# Fitting a minibinder to a Pseudoalteromonas antitoxin domain

The surface covered by the binder comprised a helical stretch rich in aromatic and aliphatic side chains, an adjoining polar loop, and the region around the target's C-terminus. It belonged to an antitoxin Xre/MbcA/ParS-like toxin-binding domain-containing protein from Pseudoalteromonas.

Target sequence: MVYTTDNYFINIISNGQLISSSNPLAEIDVIHFGIDIKSTEQLMSVLGWDIQNFAQAIGTNVKTLGLYKKESRRLSITLSENAIELAKIASICMAYFKSKEYWNIWLDNPNSQFDNKAPRAFIGLIKGRELIYKTVQSLNLNKP

Starting binder, with 65 residues and three helices: HLSPEDRALLELGKKVLAKIREEIRKGGDIPPSEVLDNMASGLSEAQRERARELLFAAHEELRRQ

Predicted structure:
Amino acid sequence: MVYTTDNYFINIISNGQLISSSNPLAEIDVIHFGIDIKSTEQLMSVLGWDIQNFAQAIGTNVKTLGLYKKESRRLSITLSENAIELAKIASICMAYFKSKEYWNIWLDNPNSQFDNKAPRAFIGLIKGRELIYKTVQSLNLNKP
Amino acid sequence: HLSPEDRALLELGKKVLAKIREEIRKGGDIPPSEVLDNMASGLSEAQRERARELLFAAHEELRRQ
């Protein structure tokens, strides 16, 4: 059985409410309540991402995130779910890349496994996150 | 102004970044951190850390373009 012990990203996005071993009902409760903007800003900071990259990764745009911030609103259910899924992908990728900077280099550079495009172009889609997960998991299994 | 040592480490950092990008392009399985280690034999830990900082800065410059 392979599992991550890295709670860092999931704990940040959930404002301390979740860890990697949290049961699905606890995760569902956090999603229904909504992720707060401060937690998203903390996740952006530890990932080294600007707001454009973060917005695209959770399936929205800078204007929409700006409105949530201006109105001090918690994210919608859909955006909250995507933010949690992003934190899970970050945990898996950081186990391989060891740093935000190496992960960002990998995300930003054309890759033959991603149609010769940067993997970042796909991270906002469910199928894109699945491909990133499978690719990085395969890299982890092939490490000497 | 960069010191002569920093200029040499910047040049190394750029070469490491270019190699990392090539490995990524071909779908290679060498972790990026290992590329630096392979190309920095003989450097002190402080020199390696500086080269790492410089390669990250070079990436950020390319990303902004």

Binder helices 1 and 3 met target I105, while the first connecting loop and the start of helix 2 lay against target Y96, F97 and Y102. Throughout, residues numbered 96 or higher are the target's, and the others are the binder's. All structures and effects came from computation, and none was measured experimentally.

## 1. L17->I, P32->V and F56->L

Together, L17->I, P32->V and F56->L were predicted to weaken the interaction greatly relative to the starting design. L17 had rested on I105, P32 on F97 and Y102, and F56 on E101, Y102 and I105. With a contact altered on each helix, no reliable binding arrangement emerged, and no single substitution could be blamed.

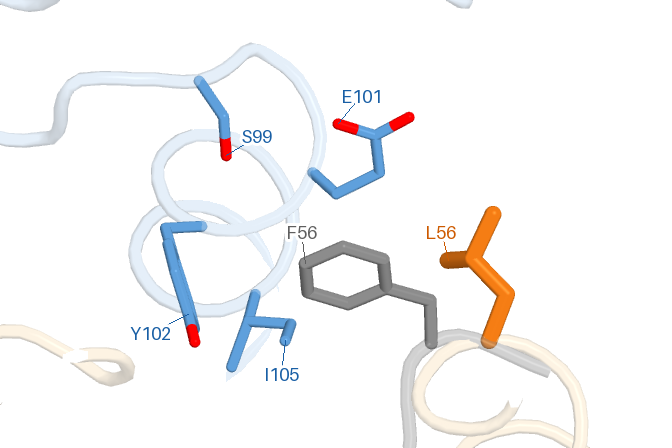
F56->L overlaid on the earlier pose near target E101, Y102 and I105, with the old side chain gray, the new orange and target residues blue. Dashes in these pictures mark polar contacts in a single prediction; the text counts only contacts that most of the models share.

## 2. D29->A

The D29->A variant was expected to bind more avidly than the starting design and became the current lead. This loop position kept its backbone hydrogen bond to Y96 and gained contact with N142, while P31 reached K143. A small, uncharged side chain probably settled more easily against the target's C-terminal segment.

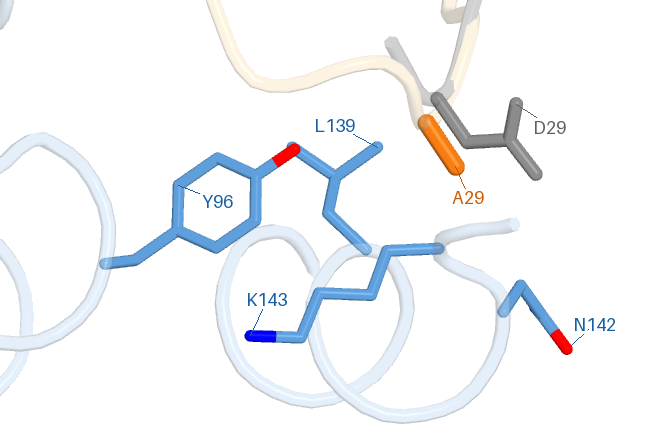
D29->A beside target Y96, L139, N142 and K143.

## 3. L17->K and R52->H

With L17->K and R52->H, predicted affinity fell far below that of the current lead. The binder could no longer be placed with confidence. Since R52 on helix 3 had only grazed Y102, the likelier cause was lysine's charge beside hydrophobic I105, although neither change was isolated.

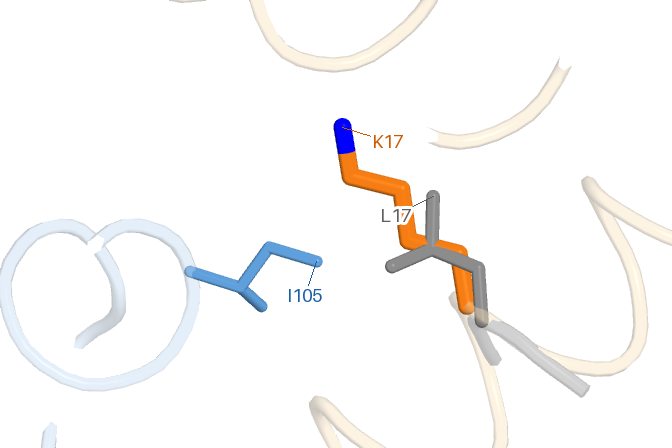
L17->K beside target I105.

## 4. R25->A and L36->F

The computed estimate was that R25->A with L36->F strengthened binding, and both were carried forward. Near the end of helix 1, alanine preserved arginine's backbone hydrogen bonding with S112. On helix 2, phenylalanine merely brushed Y102, as leucine had. These contacts did not explain the gain.

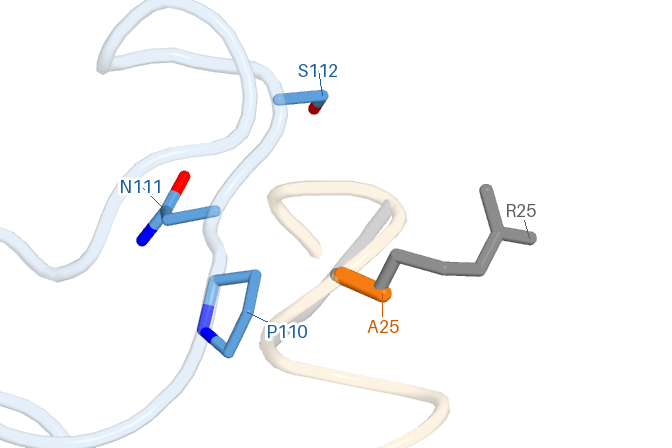
R25->A beside target P110, N111 and S112.

## 5. A25->R

The reversion A25->R was modelled as making little difference to binding, so alanine stayed. Hydrogen bonding to S112 again persisted, as suited an interaction made through the main chain. By inference, the preceding gain had come mainly from L36->F.

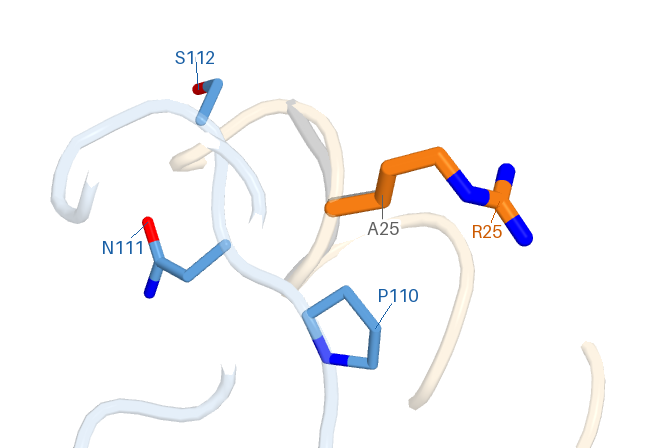
A25->R beside target P110, N111 and S112.

## 6. R52->E

R52->E was predicted to leave the interaction essentially unchanged and was not retained. Glutamate lay against Y102 and formed a hydrogen bond to it, where arginine had hardly made contact. The cost of stripping water from a carboxylate may have cancelled the benefit.

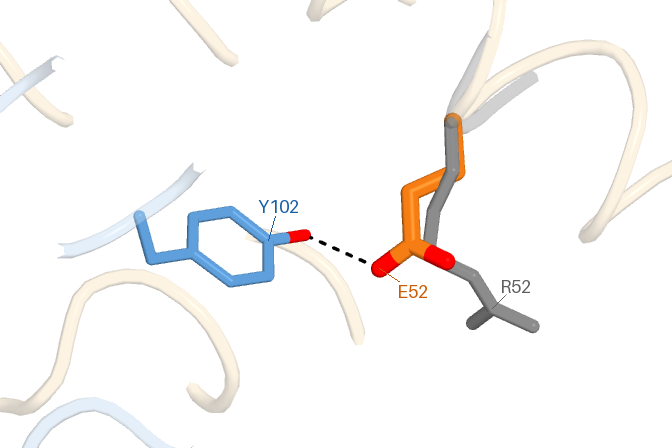
R52->E beside target Y102.

## 7. I24->T, P31->Y and F36->H

The variant carrying I24->T, P31->Y and F36->H was expected to bind far less avidly than the current lead. It gave no dependable complex. I24 on helix 1 had nestled among I105, W106, N109 and N111, and P31 against Y96 and K143, while F36 was peripheral. Either a smaller, polar threonine or a bulky ring in the loop could have spoiled the fit, and losing F36 may have contributed.

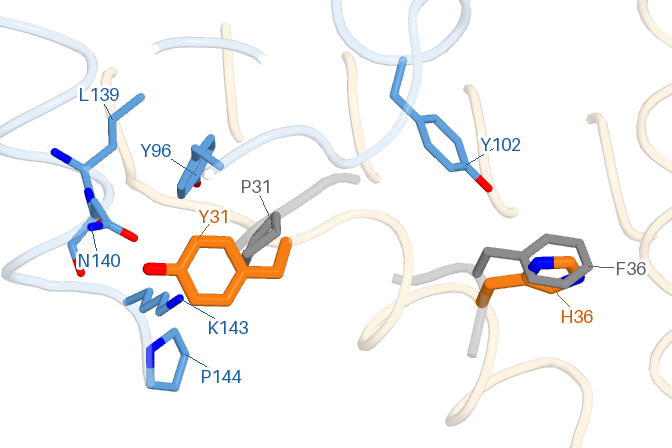
P31->Y and F36->H overlaid on the earlier pose near target Y96, Y102, K143 and P144.

## 8. L17->I and P31->F

With L17->I and P31->F, computed affinity decreased sharply. No credible placement remained to compare with L17 on I105 and P31 on Y96 and K143. Both replacements were hydrophobic, suggesting that shape or backbone geometry mattered at one or both sites.

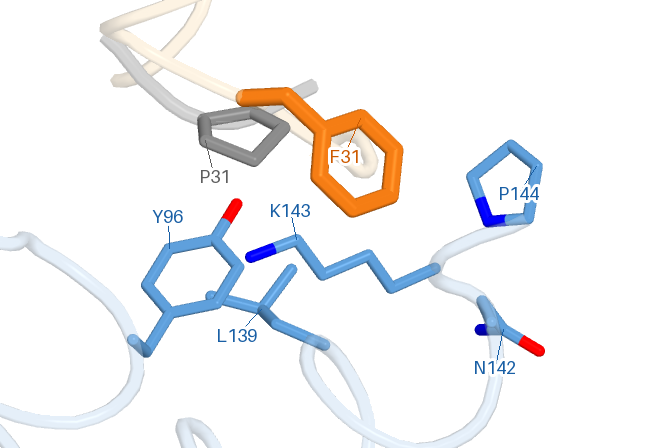
P31->F near target Y96, L139, K143 and P144.

## 9. G28->S, S33->Y and F56->W

The prediction for G28->S, S33->Y and F56->W was stronger binding, and all three entered the current lead. On helix 2, Y33 extended serine's contact with Y102 to F97 and K98. On helix 3, W56 kept E101 and I105 and exchanged Y102 for N104; neighbouring L55 also left Y102. Loop residue 28 stayed marginal. The larger aromatic surfaces plausibly covered the target better, but their contributions were not separated.

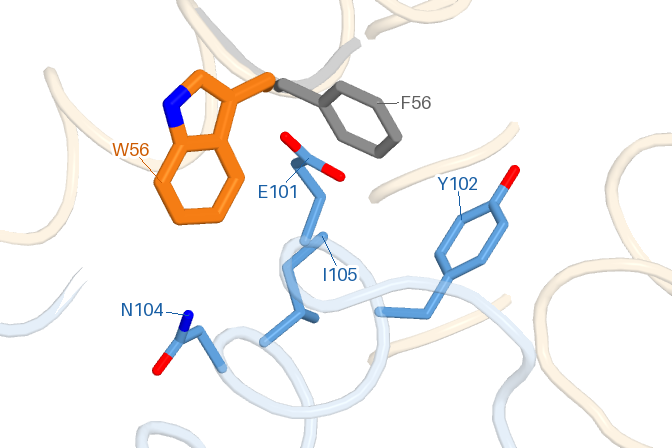
F56->W beside target E101, Y102, N104 and I105.

## 10. P32->V

P32->V amounted to a large loss in modelled binding. Valine still met F97 and Y102, but I20 lost Y102, and A29 lost both its hydrogen bond to Y96 and its contact with L139. Proline restricts backbone rotation, and at the start of helix 2 it probably held the adjacent loop in register.

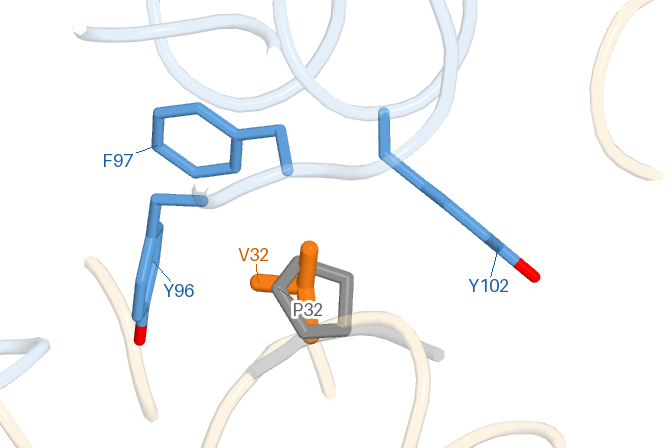
P32->V beside target Y96, F97 and Y102.

## 11. I30->V and P31->L

I30->V with P31->L was predicted to weaken the interaction severely. The shorter V30 lost P144, while L31 kept K143 but traded Y96 for F97. I20 and A29 lost the same contacts as in the preceding variant, again suggesting a displaced loop.

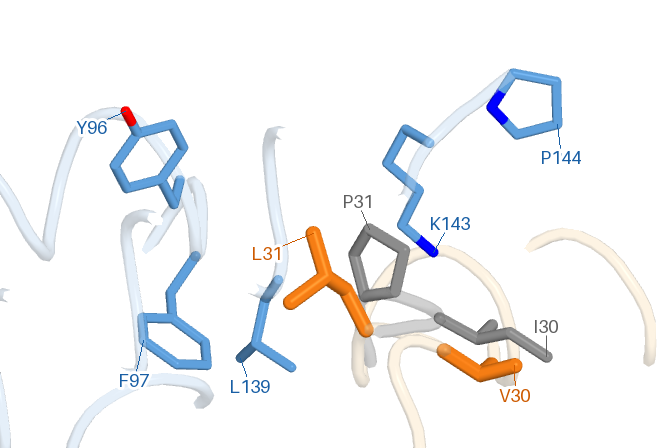
I30->V and P31->L beside target Y96, F97, K143 and P144.

## 12. P31->V

The P31->V variant was expected to bind much less avidly than the current lead. Valine retained K143 but no longer lay against Y96. The backbone hydrogen bond to Y96 moved from A29 to I30, I30 left P144, and Y33 left F97. This lone substitution suggested that P31 both fitted the tyrosine ring and organized its neighbours.

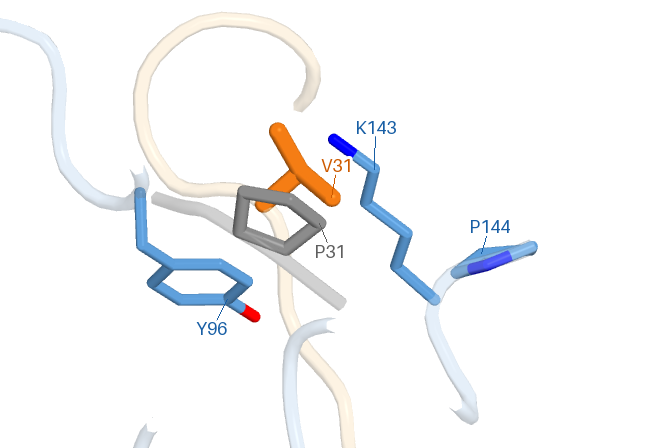
P31->V beside target Y96, K143 and P144.

## 13. R21->I, G27->D and E34->V

With R21->I, G27->D and E34->V, predicted affinity roughly matched that of the current lead, which was kept. On helix 1, I21 touched N109 without arginine's hydrogen bond. D27 in the loop settled against Q113, and V34 on helix 2 had no stable partner. W56 lost N104, and H59 its hydrogen bond to D108. Gains and losses may have balanced.

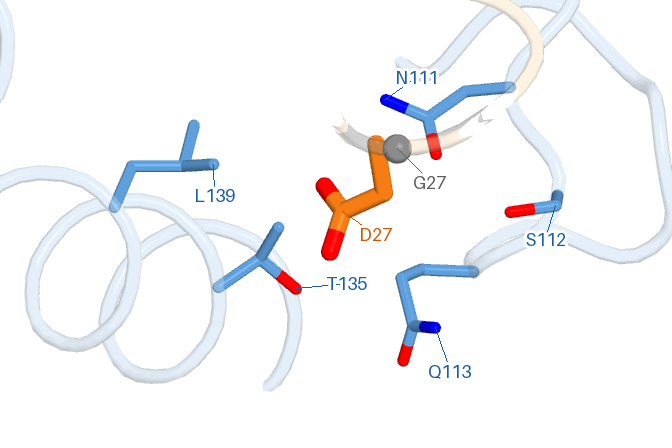
G27->D beside target N111, S112, Q113 and L139.

## 14. L17->F and R63->A

The computed estimate was that L17->F with R63->A left binding about the same, and neither was adopted. Phenylalanine took over leucine's contact with I105, suggesting room for a larger hydrophobic group. R63, near the end of helix 3, had by then only skimmed D108, so alanine removed little contact.

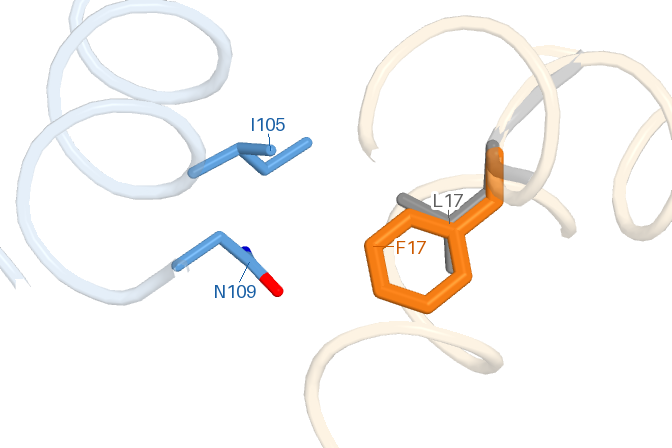
L17->F beside target I105 and N109.

## 15. R21->S and P31->A

R21->S with P31->A represented a loss in modelled binding. Serine kept a hydrogen bond to N109 but not the packing, and alanine kept Y96 but not K143. Although Y33 gained a hydrogen bond to K143, helix 1 appeared to loosen: I20 lost Y102, I24 lost I105, and A25 lost its bond to the S112 main chain.

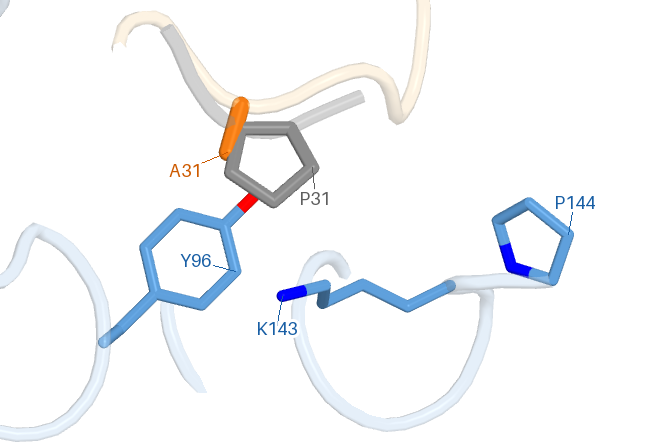
P31->A beside target Y96, K143 and P144.

## 16. R21->Y

R21->Y was predicted to weaken the interaction. Tyrosine touched I105 as well as N109, but the hydrogen bond to N109 disappeared, as did the packing of H59 against D108. A rigid ring may have suited this polar edge less well than flexible arginine.

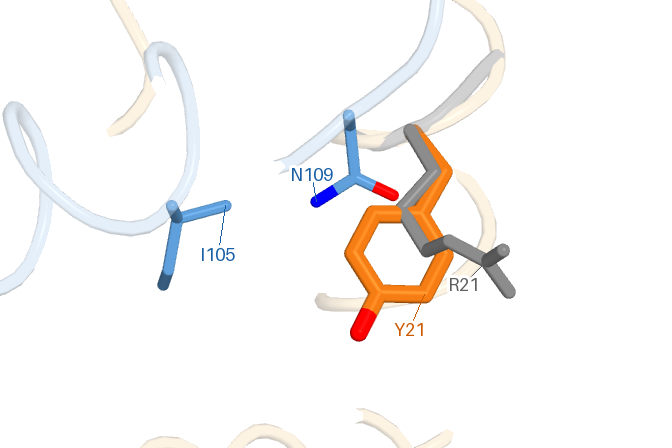
R21->Y beside target I105 and N109.

## 17. R21->H and A25->L

The variant with R21->H and A25->L was expected to bind less avidly than the current lead. Histidine stayed against N109, with a hydrogen bond now involving backbone. Leucine added contacts with P110 and N111 while preserving the bonding to S112. The contacts offered no clear reason for the decline.

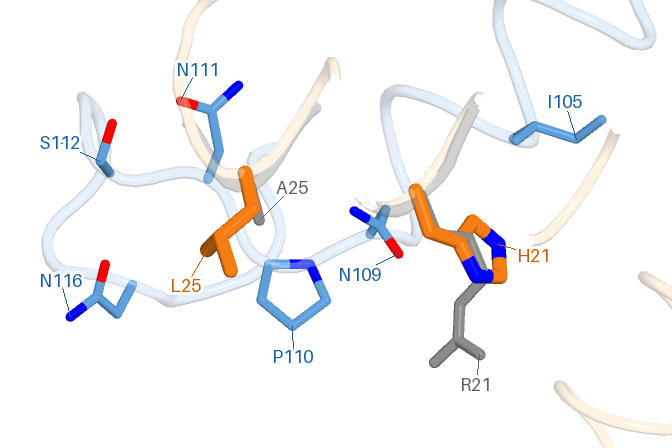
R21->H and A25->L beside target N109, P110, N111 and S112.

## What the target favored

The best design was variant 9, predicted to bind far better than the start, with a confidently modelled interface. It carried R25->A, G28->S, D29->A, S33->Y, L36->F and F56->W.

Final sequence: HLSPEDRALLELGKKVLAKIREEIAKGSAIPPYEVFDNMASGLSEAQRERARELLWAAHEELRRQ

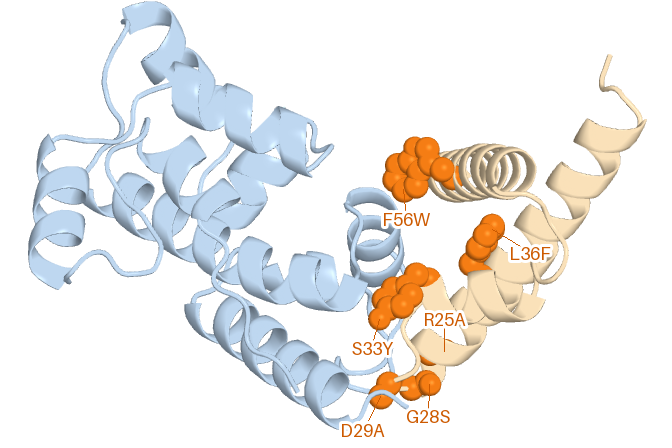
The final complex, with the target pale blue, the binder pale orange and side chains that differ from the start as orange spheres.

The predictions favored prolines at binder positions 31 and 32 against target Y96, F97 and Y102, preceded by a small, uncharged residue at 29 whose backbone bonded to Y96. They also favored aromatic residues at 33 and 56, changed together in the successful variant, and phenylalanine at 36 despite its scant contact. Hydrophobic side chains at 17 and 24 covered target I105, while binder R21 and H59 supplied hydrogen bonds to N109 and D108. Position 25 engaged S112 through its backbone and accepted alanine or arginine.

The clearest thing to avoid was replacing either of those prolines, which lowered predicted binding in every variant that did so. Rings at 21 also fared poorly, as did combinations placing lysine or isoleucine at 17 or threonine at 24. Extra contacts at the rim did not reliably raise predicted affinity.